Q: The target is an HMA domain-containing protein from Pseudogulbenkiania.

Target sequence: MEEVVVKLVGHGGQGDERRVATLLTRVPGVAQAEAGLTGGQVRVLFNPHLLTSASLLAVLNNAGFDAVL

Starting nanobody: QVQLQESGGGTVQPGGSLKLSCSAAPEPGSRLKYMGWFRQAPGQEREFVAGIRVRDGRTYYADSVKGRFTISRDNAMNAVYLQMNSVKAEDTAVYYCAALVKRRDGGGAEQRLYWGQGTQVTVSS

Computed backbone of the complex, before any changes:
């Protein structure tokens, strides 16, 4: 398992941590996603054999969220 | 910033082959970390197809394309290719090149995903 912090970008992203966490928990290969202690951040635990961190960003972009790692 | 240029889309018969190309032009001081292909059929979410990790060349494939598609990269040209063989009707989609880029110009350790404009692949009998 590998952990990454996804950082939401832009004004609309600052309040969306829980929605993003919920969205990411449904992605195959994600074991856990939780809003971080810092606003705009979501901690993601995932299986690097099943998906890449680029795929996490792609899912968020498809859902209308701008994010960086 | 990075500019991505895709090419190679078109119409192909079921069971046929097609090769997609994407070139990346990252700005100086930036590093490509990952290049890959995603696709989107009408009314569907953009889905992962194939990818390659730059540092070691490891490849990744969606289960739906394993054994039929091959991703490769030209190190000298910062280009990625998707060889599509044994294509099926369900492969019809707009194919997007994507690149994960890390900036080195003192902007921190941020990695951002960039998208190409897309190229249409149509599998028709």
């Amino acid at each position: 398992m590998e952990e990454v912090v996804v950082k939401l970008v832009g004004h609309g992203g600052q309040g969306d941590e829980r929605r993003v966490a919920t969205l990411l928990t449904r992605v195959p290969g994600v074991a856990q996603a939780e809003a971080g202690l810092t606003g705009g951040q979501v901690r993601v635990l995932f299986n690097p054999h099943l998906l890449t961190s680029a795929s996490l960003l792609a899912v968020l972009n498809n859902a209308g969220f701008d994010a960086v790692l | 910033q990075v500019q991505l240029q895709e090419s190679g889309g078109g119409t192909v018969q079921p069971g046929g082959s097609l090769k997609l190309s994407c070139s990346a032009a990252p700005e100086p001081g930036s590093r490509l970390k990952y290049m890959g292909w995603f696709r989107q059929a009408p009314g569907q979410e953009r889905e992962f197809v194939a990818g390659i990790r730059v540092r070691d060349g490891r490849t990744y494939y969606a289960d739906s394309v394993k054994g039929r598609f091959t991703i490769s990269r030209d190190n000298a040209m910062n280009a990625v290719y998707l060889q599509m063989n044994s294509v099926k009707a369900e492969d019809t989609a707009v194919y997007y090149c994507a690149a994960l880029v890390k900036r080195r110009d003192g902007g921190g350790a941020e990695q951002r995903l960039y998208w190409g404009q897309g190229t249409q692949v149509t599998v028709s009998s």

Every structure and binding outcome here is computed rather than measured.

Numbering sequentially along each chain, what do the binder substitutions Q to L at position 111 and L to R at position 113 do?

A: Computed binding drops sharply. In the starting baseline, these CDR3 residues touch target L69 and target L57 and A58, respectively. The mutant has no reliable pose, perhaps because arginine suits that nonpolar patch poorly.

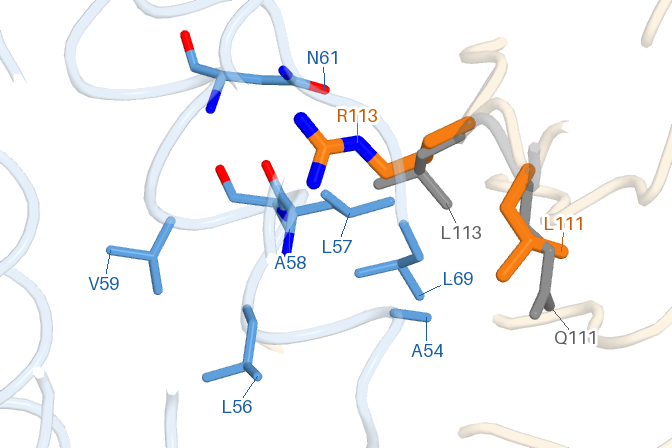
Binder L111 and R113 (orange) overlay the earlier side chains (gray) near target L57, A58 and L69 (blue). Dashes in these pictures mark polar contacts in a single prediction; the discussion ignores those that don't recur across predictions.

Q: And Y to F at position 60, L to V at 100, and A to Y at 109?

A: The modelled interaction gets much weaker. Binder Y60 rests on target T52, L100 meets target A54, and A109 grazes target L69. With no dependable new pose, the cause is unresolved.

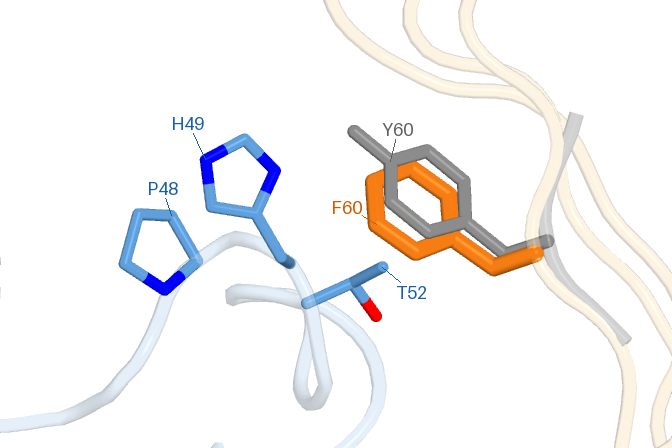
Y to F at position 60, near target P48, H49 and T52.

Q: What about K to D at position 33, Y to S at 34, and Q to K at 111?

A: This is predicted to weaken binding. In CDR1, the small serine loses tyrosine's packing against target T52 and A54. Binder K111 keeps the backbone hydrogen bond to target L69 but loses the packing. Elsewhere, binder L100 leaves target A54, while binder F38 gains target S55.

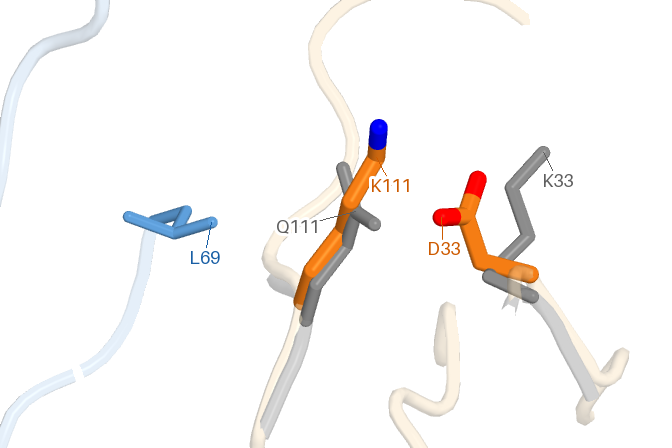
The substitutions to binder D33 and K111, with target L69.

Q: R to T at position 58, L to N at 100, and Q to W at 111?

A: The mutant is far inferior by the score and cannot be placed confidently. Binder R58 normally hydrogen-bonds to target H49. Shortening it may hurt, as may putting polar asparagine against target A54.

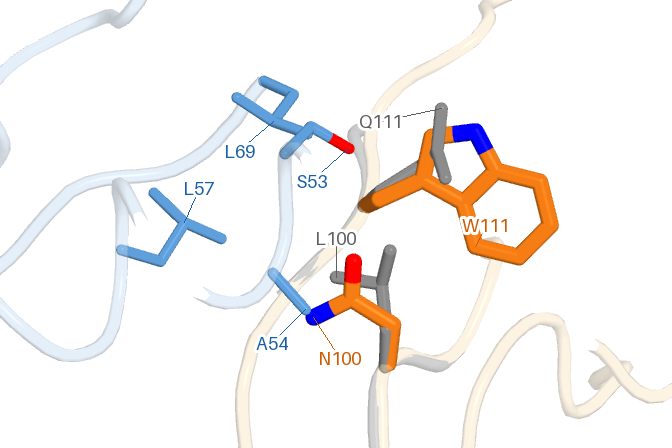
Binder N100 and W111, overlaid on the baseline near target A54 and L69.

Q: Y to D at position 60, Q to Y at 111, and L to N at 113?

A: These are computed to be strongly unfavorable. The new contacts are uncertain, but aspartate and asparagine plausibly remove nonpolar surface that covers target T52, L57 and A58.

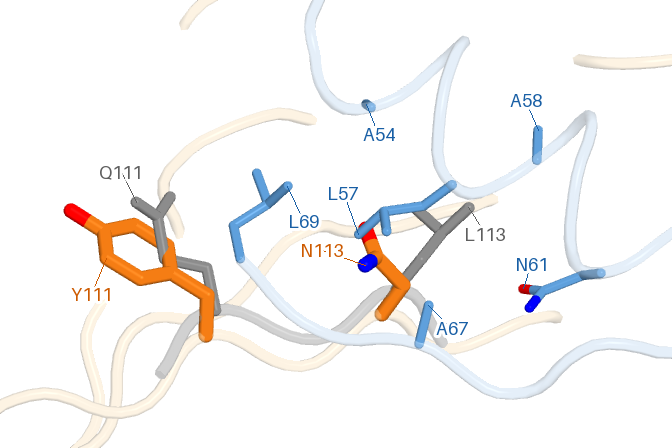
Binder Y111 and N113, overlaid near target L57, A58 and L69.

Q: R to T at position 103 and D to T at 105?

A: Computed binding goes up, and both threonines enter the baseline. Neither CDR3 position steadily touches the target before or after, so their contacts don't explain the gain. An effect on loop shape is possible.

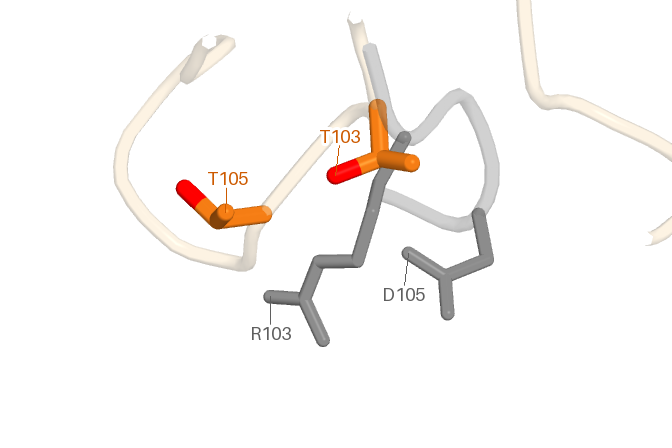
The substitutions to threonine at binder positions 103 and 105.

Q: From there, L to I at position 32, Y to S at 34, and R to G at 58?

A: Predicted binding weakens greatly, leaving no trustworthy pose. Binder L32 has no steady contact, so likelier causes are losing the ring against target T52 and A54 or the arginine against target H49.

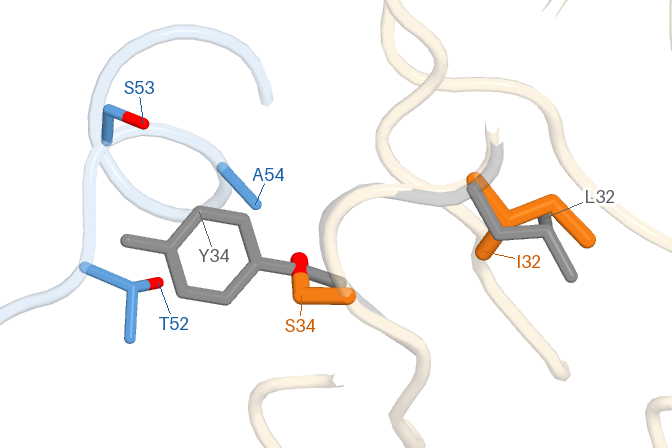
Binder I32 and S34, overlaid near target T52 and A54.

Q: R to L at positions 53 and 58, with L to V at 100?

A: Computed binding falls steeply, and the pose is uncertain. Binder R53 has no stable partner, but leucine cannot reproduce binder R58's hydrogen bond to target H49, and valine may fall short of target A54.

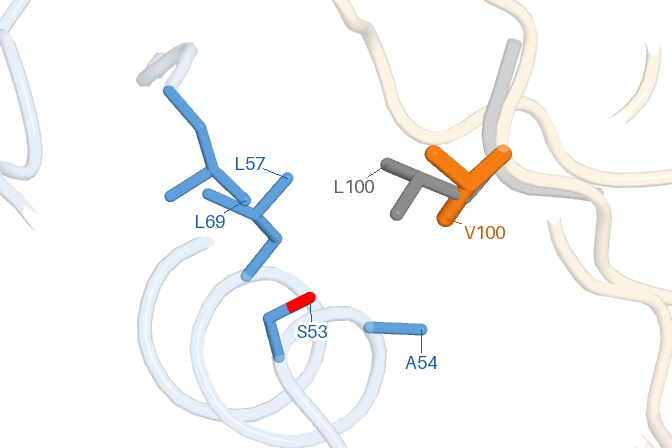
L to V at position 100, overlaid near target A54 and L57.

Q: E to V at position 110 and R to Y at 112?

A: The pair is computed to be very unfavorable. Both original residues lie against target V68, and binder R112 forms a salt bridge with target D66. No clear pose emerges, possibly because tyrosine lacks that positive charge.

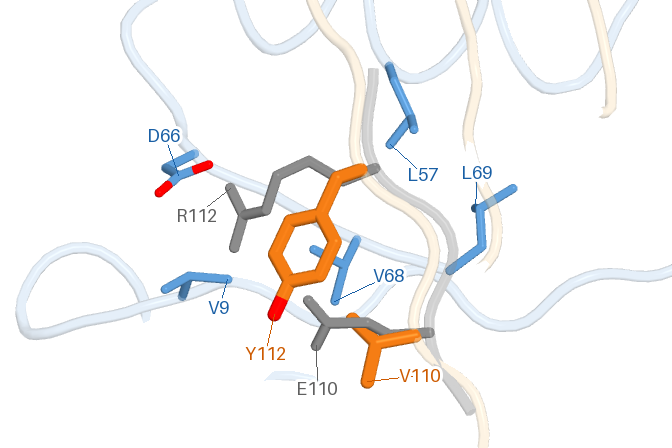
Binder V110 and Y112, overlaid near target D66 and V68.

Q: How about Y to H at position 60, L to F at 100, and E to R at 110?

A: The modelled interaction becomes far weaker. In the current baseline, binder Y60 hydrogen-bonds to the target's P48 backbone and touches its H49 and T52. Histidine may not reach as far, though the mutant's contacts are unresolved.

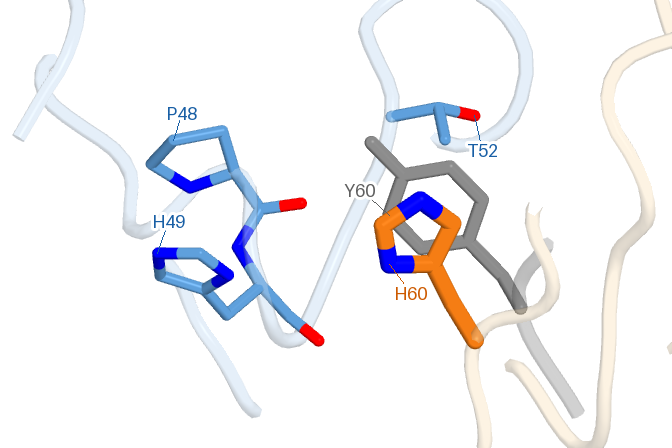
Y to H at position 60, near target P48, H49 and T52.

Q: Y to H at position 34, Y to F at 60, and L to I at 100?

A: They are predicted to weaken binding severely, with no convincing pose. Phenylalanine lacks a hydroxyl to offer target P48, and the other substitutions reshape side chains that meet target A54.

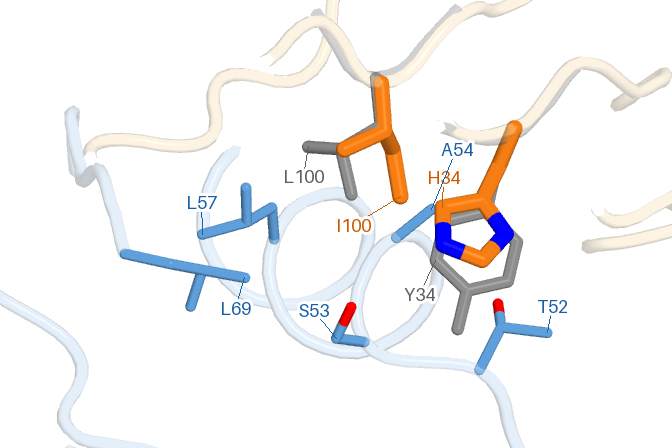
Binder H34 and I100, overlaid near target T52 and A54.

Q: Y to V at position 60 and E to V at 110?

A: By the score, this mutant is greatly inferior. Its placement is unclear, but short valines may fail to replace the contacts around target P48 and V68.

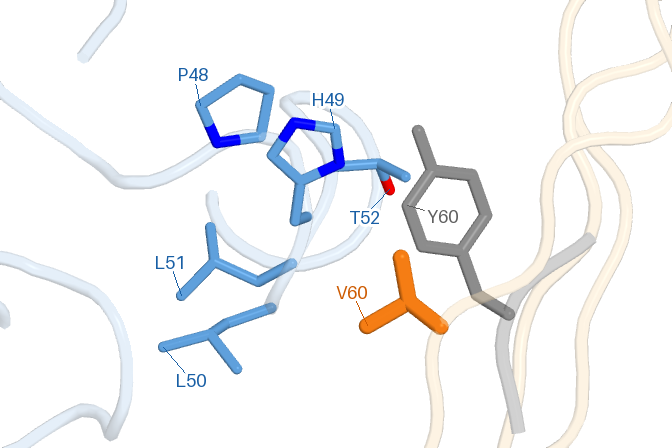
Y to V at position 60, beside the target's P48 to T52 loop.

Q: R to L at position 58 and R to I at 112?

A: Computed binding goes far down, without a reliable pose. These hydrocarbon side chains can supply neither the hydrogen bond to target H49 nor the salt bridge to target D66, which may explain it.

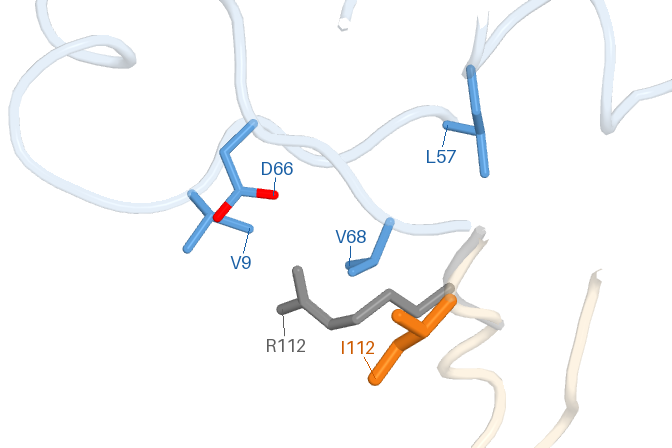
R to I at position 112, overlaid near target D66 and V68.

Q: Y to F at position 34 and T to I at 103?

A: The modelled interaction weakens drastically, and the new contacts are unknown. Binder Y34's hydroxyl may matter beside target T52 and A54, or the noncontacting position 103 may influence the loop.

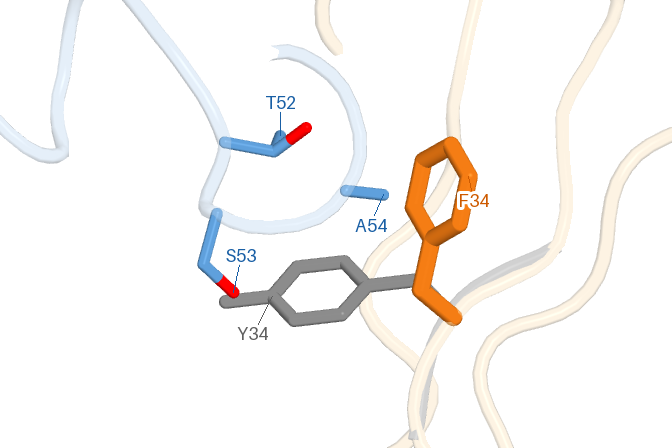
Y to F at position 34, overlaid near target T52 and A54.

Q: Y to L at position 60, R to I at 112, and L to A at 113?

A: That is computed to be highly unfavorable, with no settled pose. It removes the groups that bond to target P48 and D66 and trims the leucine covering target L57 and A58. Any of these could contribute.

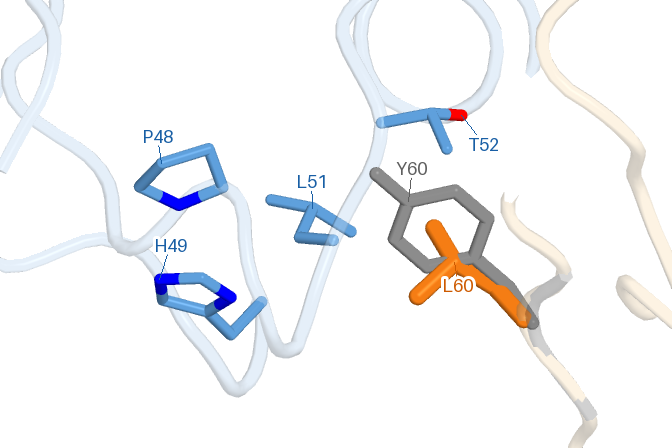
Y to L at position 60, overlaid near target P48 and T52.

Q: Y to Q at position 34, with L to Y at 100 and 113?

A: Predicted binding drops heavily. All three original residues meet the target helix at A54, L57 or A58. Two bulky tyrosines might crowd it, although no dependable pose shows this.

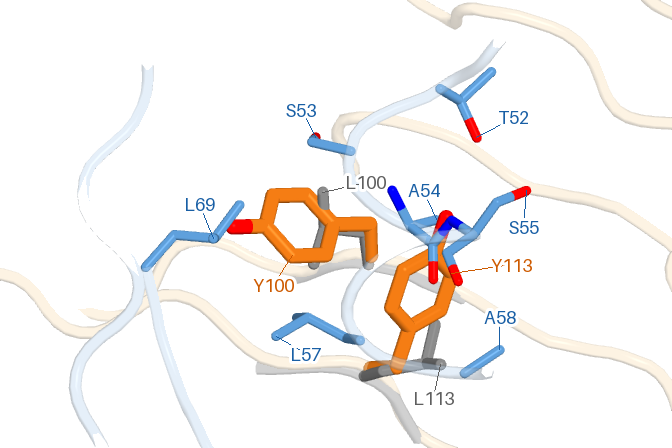
Binder Y100 and Y113, overlaid near target A54, L57 and A58.

Q: K to R at position 102 and A to S at 109?

A: Computed binding is essentially unchanged, and the baseline stays. With either residue, position 102 has no steady contact and position 109 only brushes target L69.

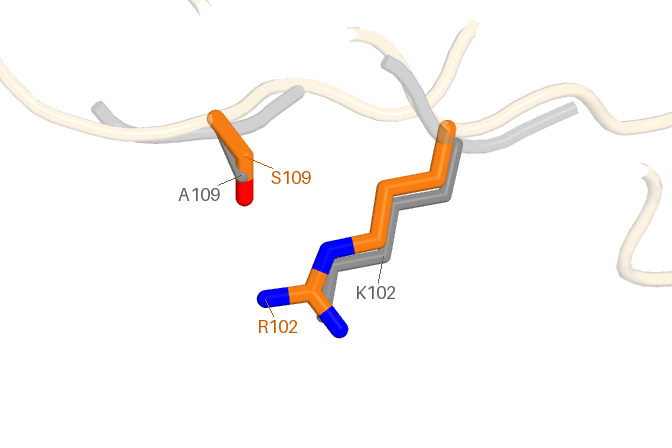
The substitutions to binder R102 and S109.

Q: Y to L at position 60 and L to M at 113?

A: This is much inferior by the score. Binder L60 touches target L50, L51 and T52 but loses target H49 and the bond to P48. Binder M113 keeps target L57 and trades A58 for A54, while binder R58 stops packing against target H49. The new packing apparently cannot offset the losses.

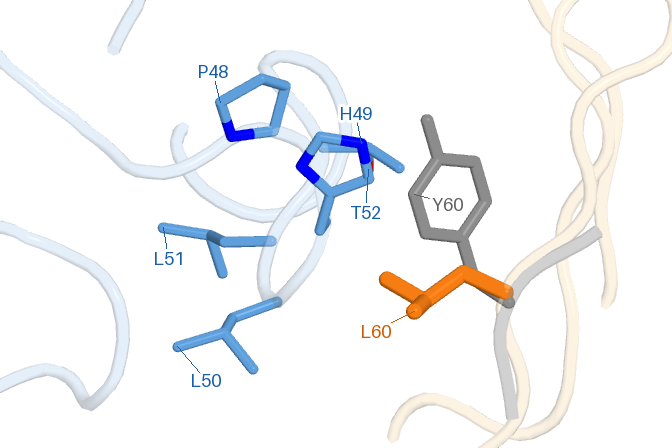
Y to L at position 60, with target P48 through T52.

Q: R to P at position 53, R to K at 58, and Q to E at 111?

A: Together they are predicted to strengthen binding, and all join the baseline. Binder P53 now grazes target T52, while K58 gives up the hydrogen bond and only brushes target H49. Binder E111 retains both backbone bonding and packing with target L69. Binder Y60 gains target L50 and L51, so CDR2 may sit more snugly, but no single substitution can be credited.

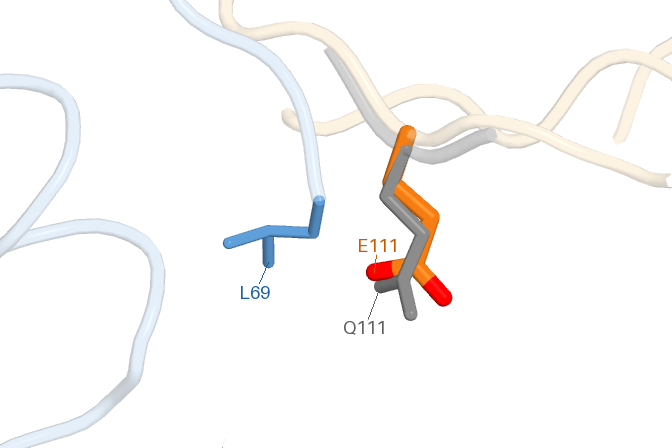
Q to E at position 111, beside target L69.

Q: Which design comes out best?

A: The one carrying P53, K58, T103, T105 and E111. Its predicted binding is far stronger than the starting nanobody's, with moderate confidence in the interface.

Final sequence: QVQLQESGGGTVQPGGSLKLSCSAAPEPGSRLKYMGWFRQAPGQEREFVAGIPVRDGKTYYADSVKGRFTISRDNAMNAVYLQMNSVKAEDTAVYYCAALVKTRTGGGAEERLYWGQGTQVTVSS

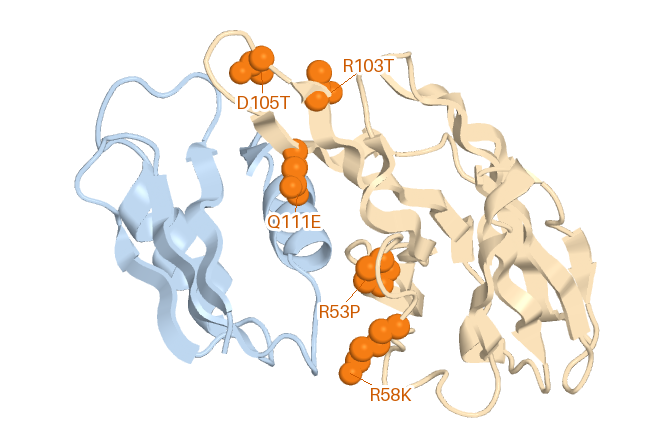
The final complex, with the target pale blue, the binder pale orange and substituted side chains as orange spheres.

Q: What does this target want from a binder?

A: The predictions favor tyrosine at binder position 34, against target T52 and A54, and at 60, bonding to the target's P48 backbone while covering its L50 to T52. On the target helix, they favor nonpolar packing around A58 from binder L113 and framework F38 and W115, with hydrogen bonds from binder W115 and R46 to target N61 and N62, respectively.

In CDR3, they favor R112 opposite target D66, E110 against target V68, and backbone pairing with target L69 at position 111, where glutamine or glutamate fits.

They favor keeping binder L100 and avoiding replacement of the two tyrosines, E110, R112 or L113, though that evidence comes entirely from combined substitutions. The computed gains leave these residues intact and alter nearby loop positions.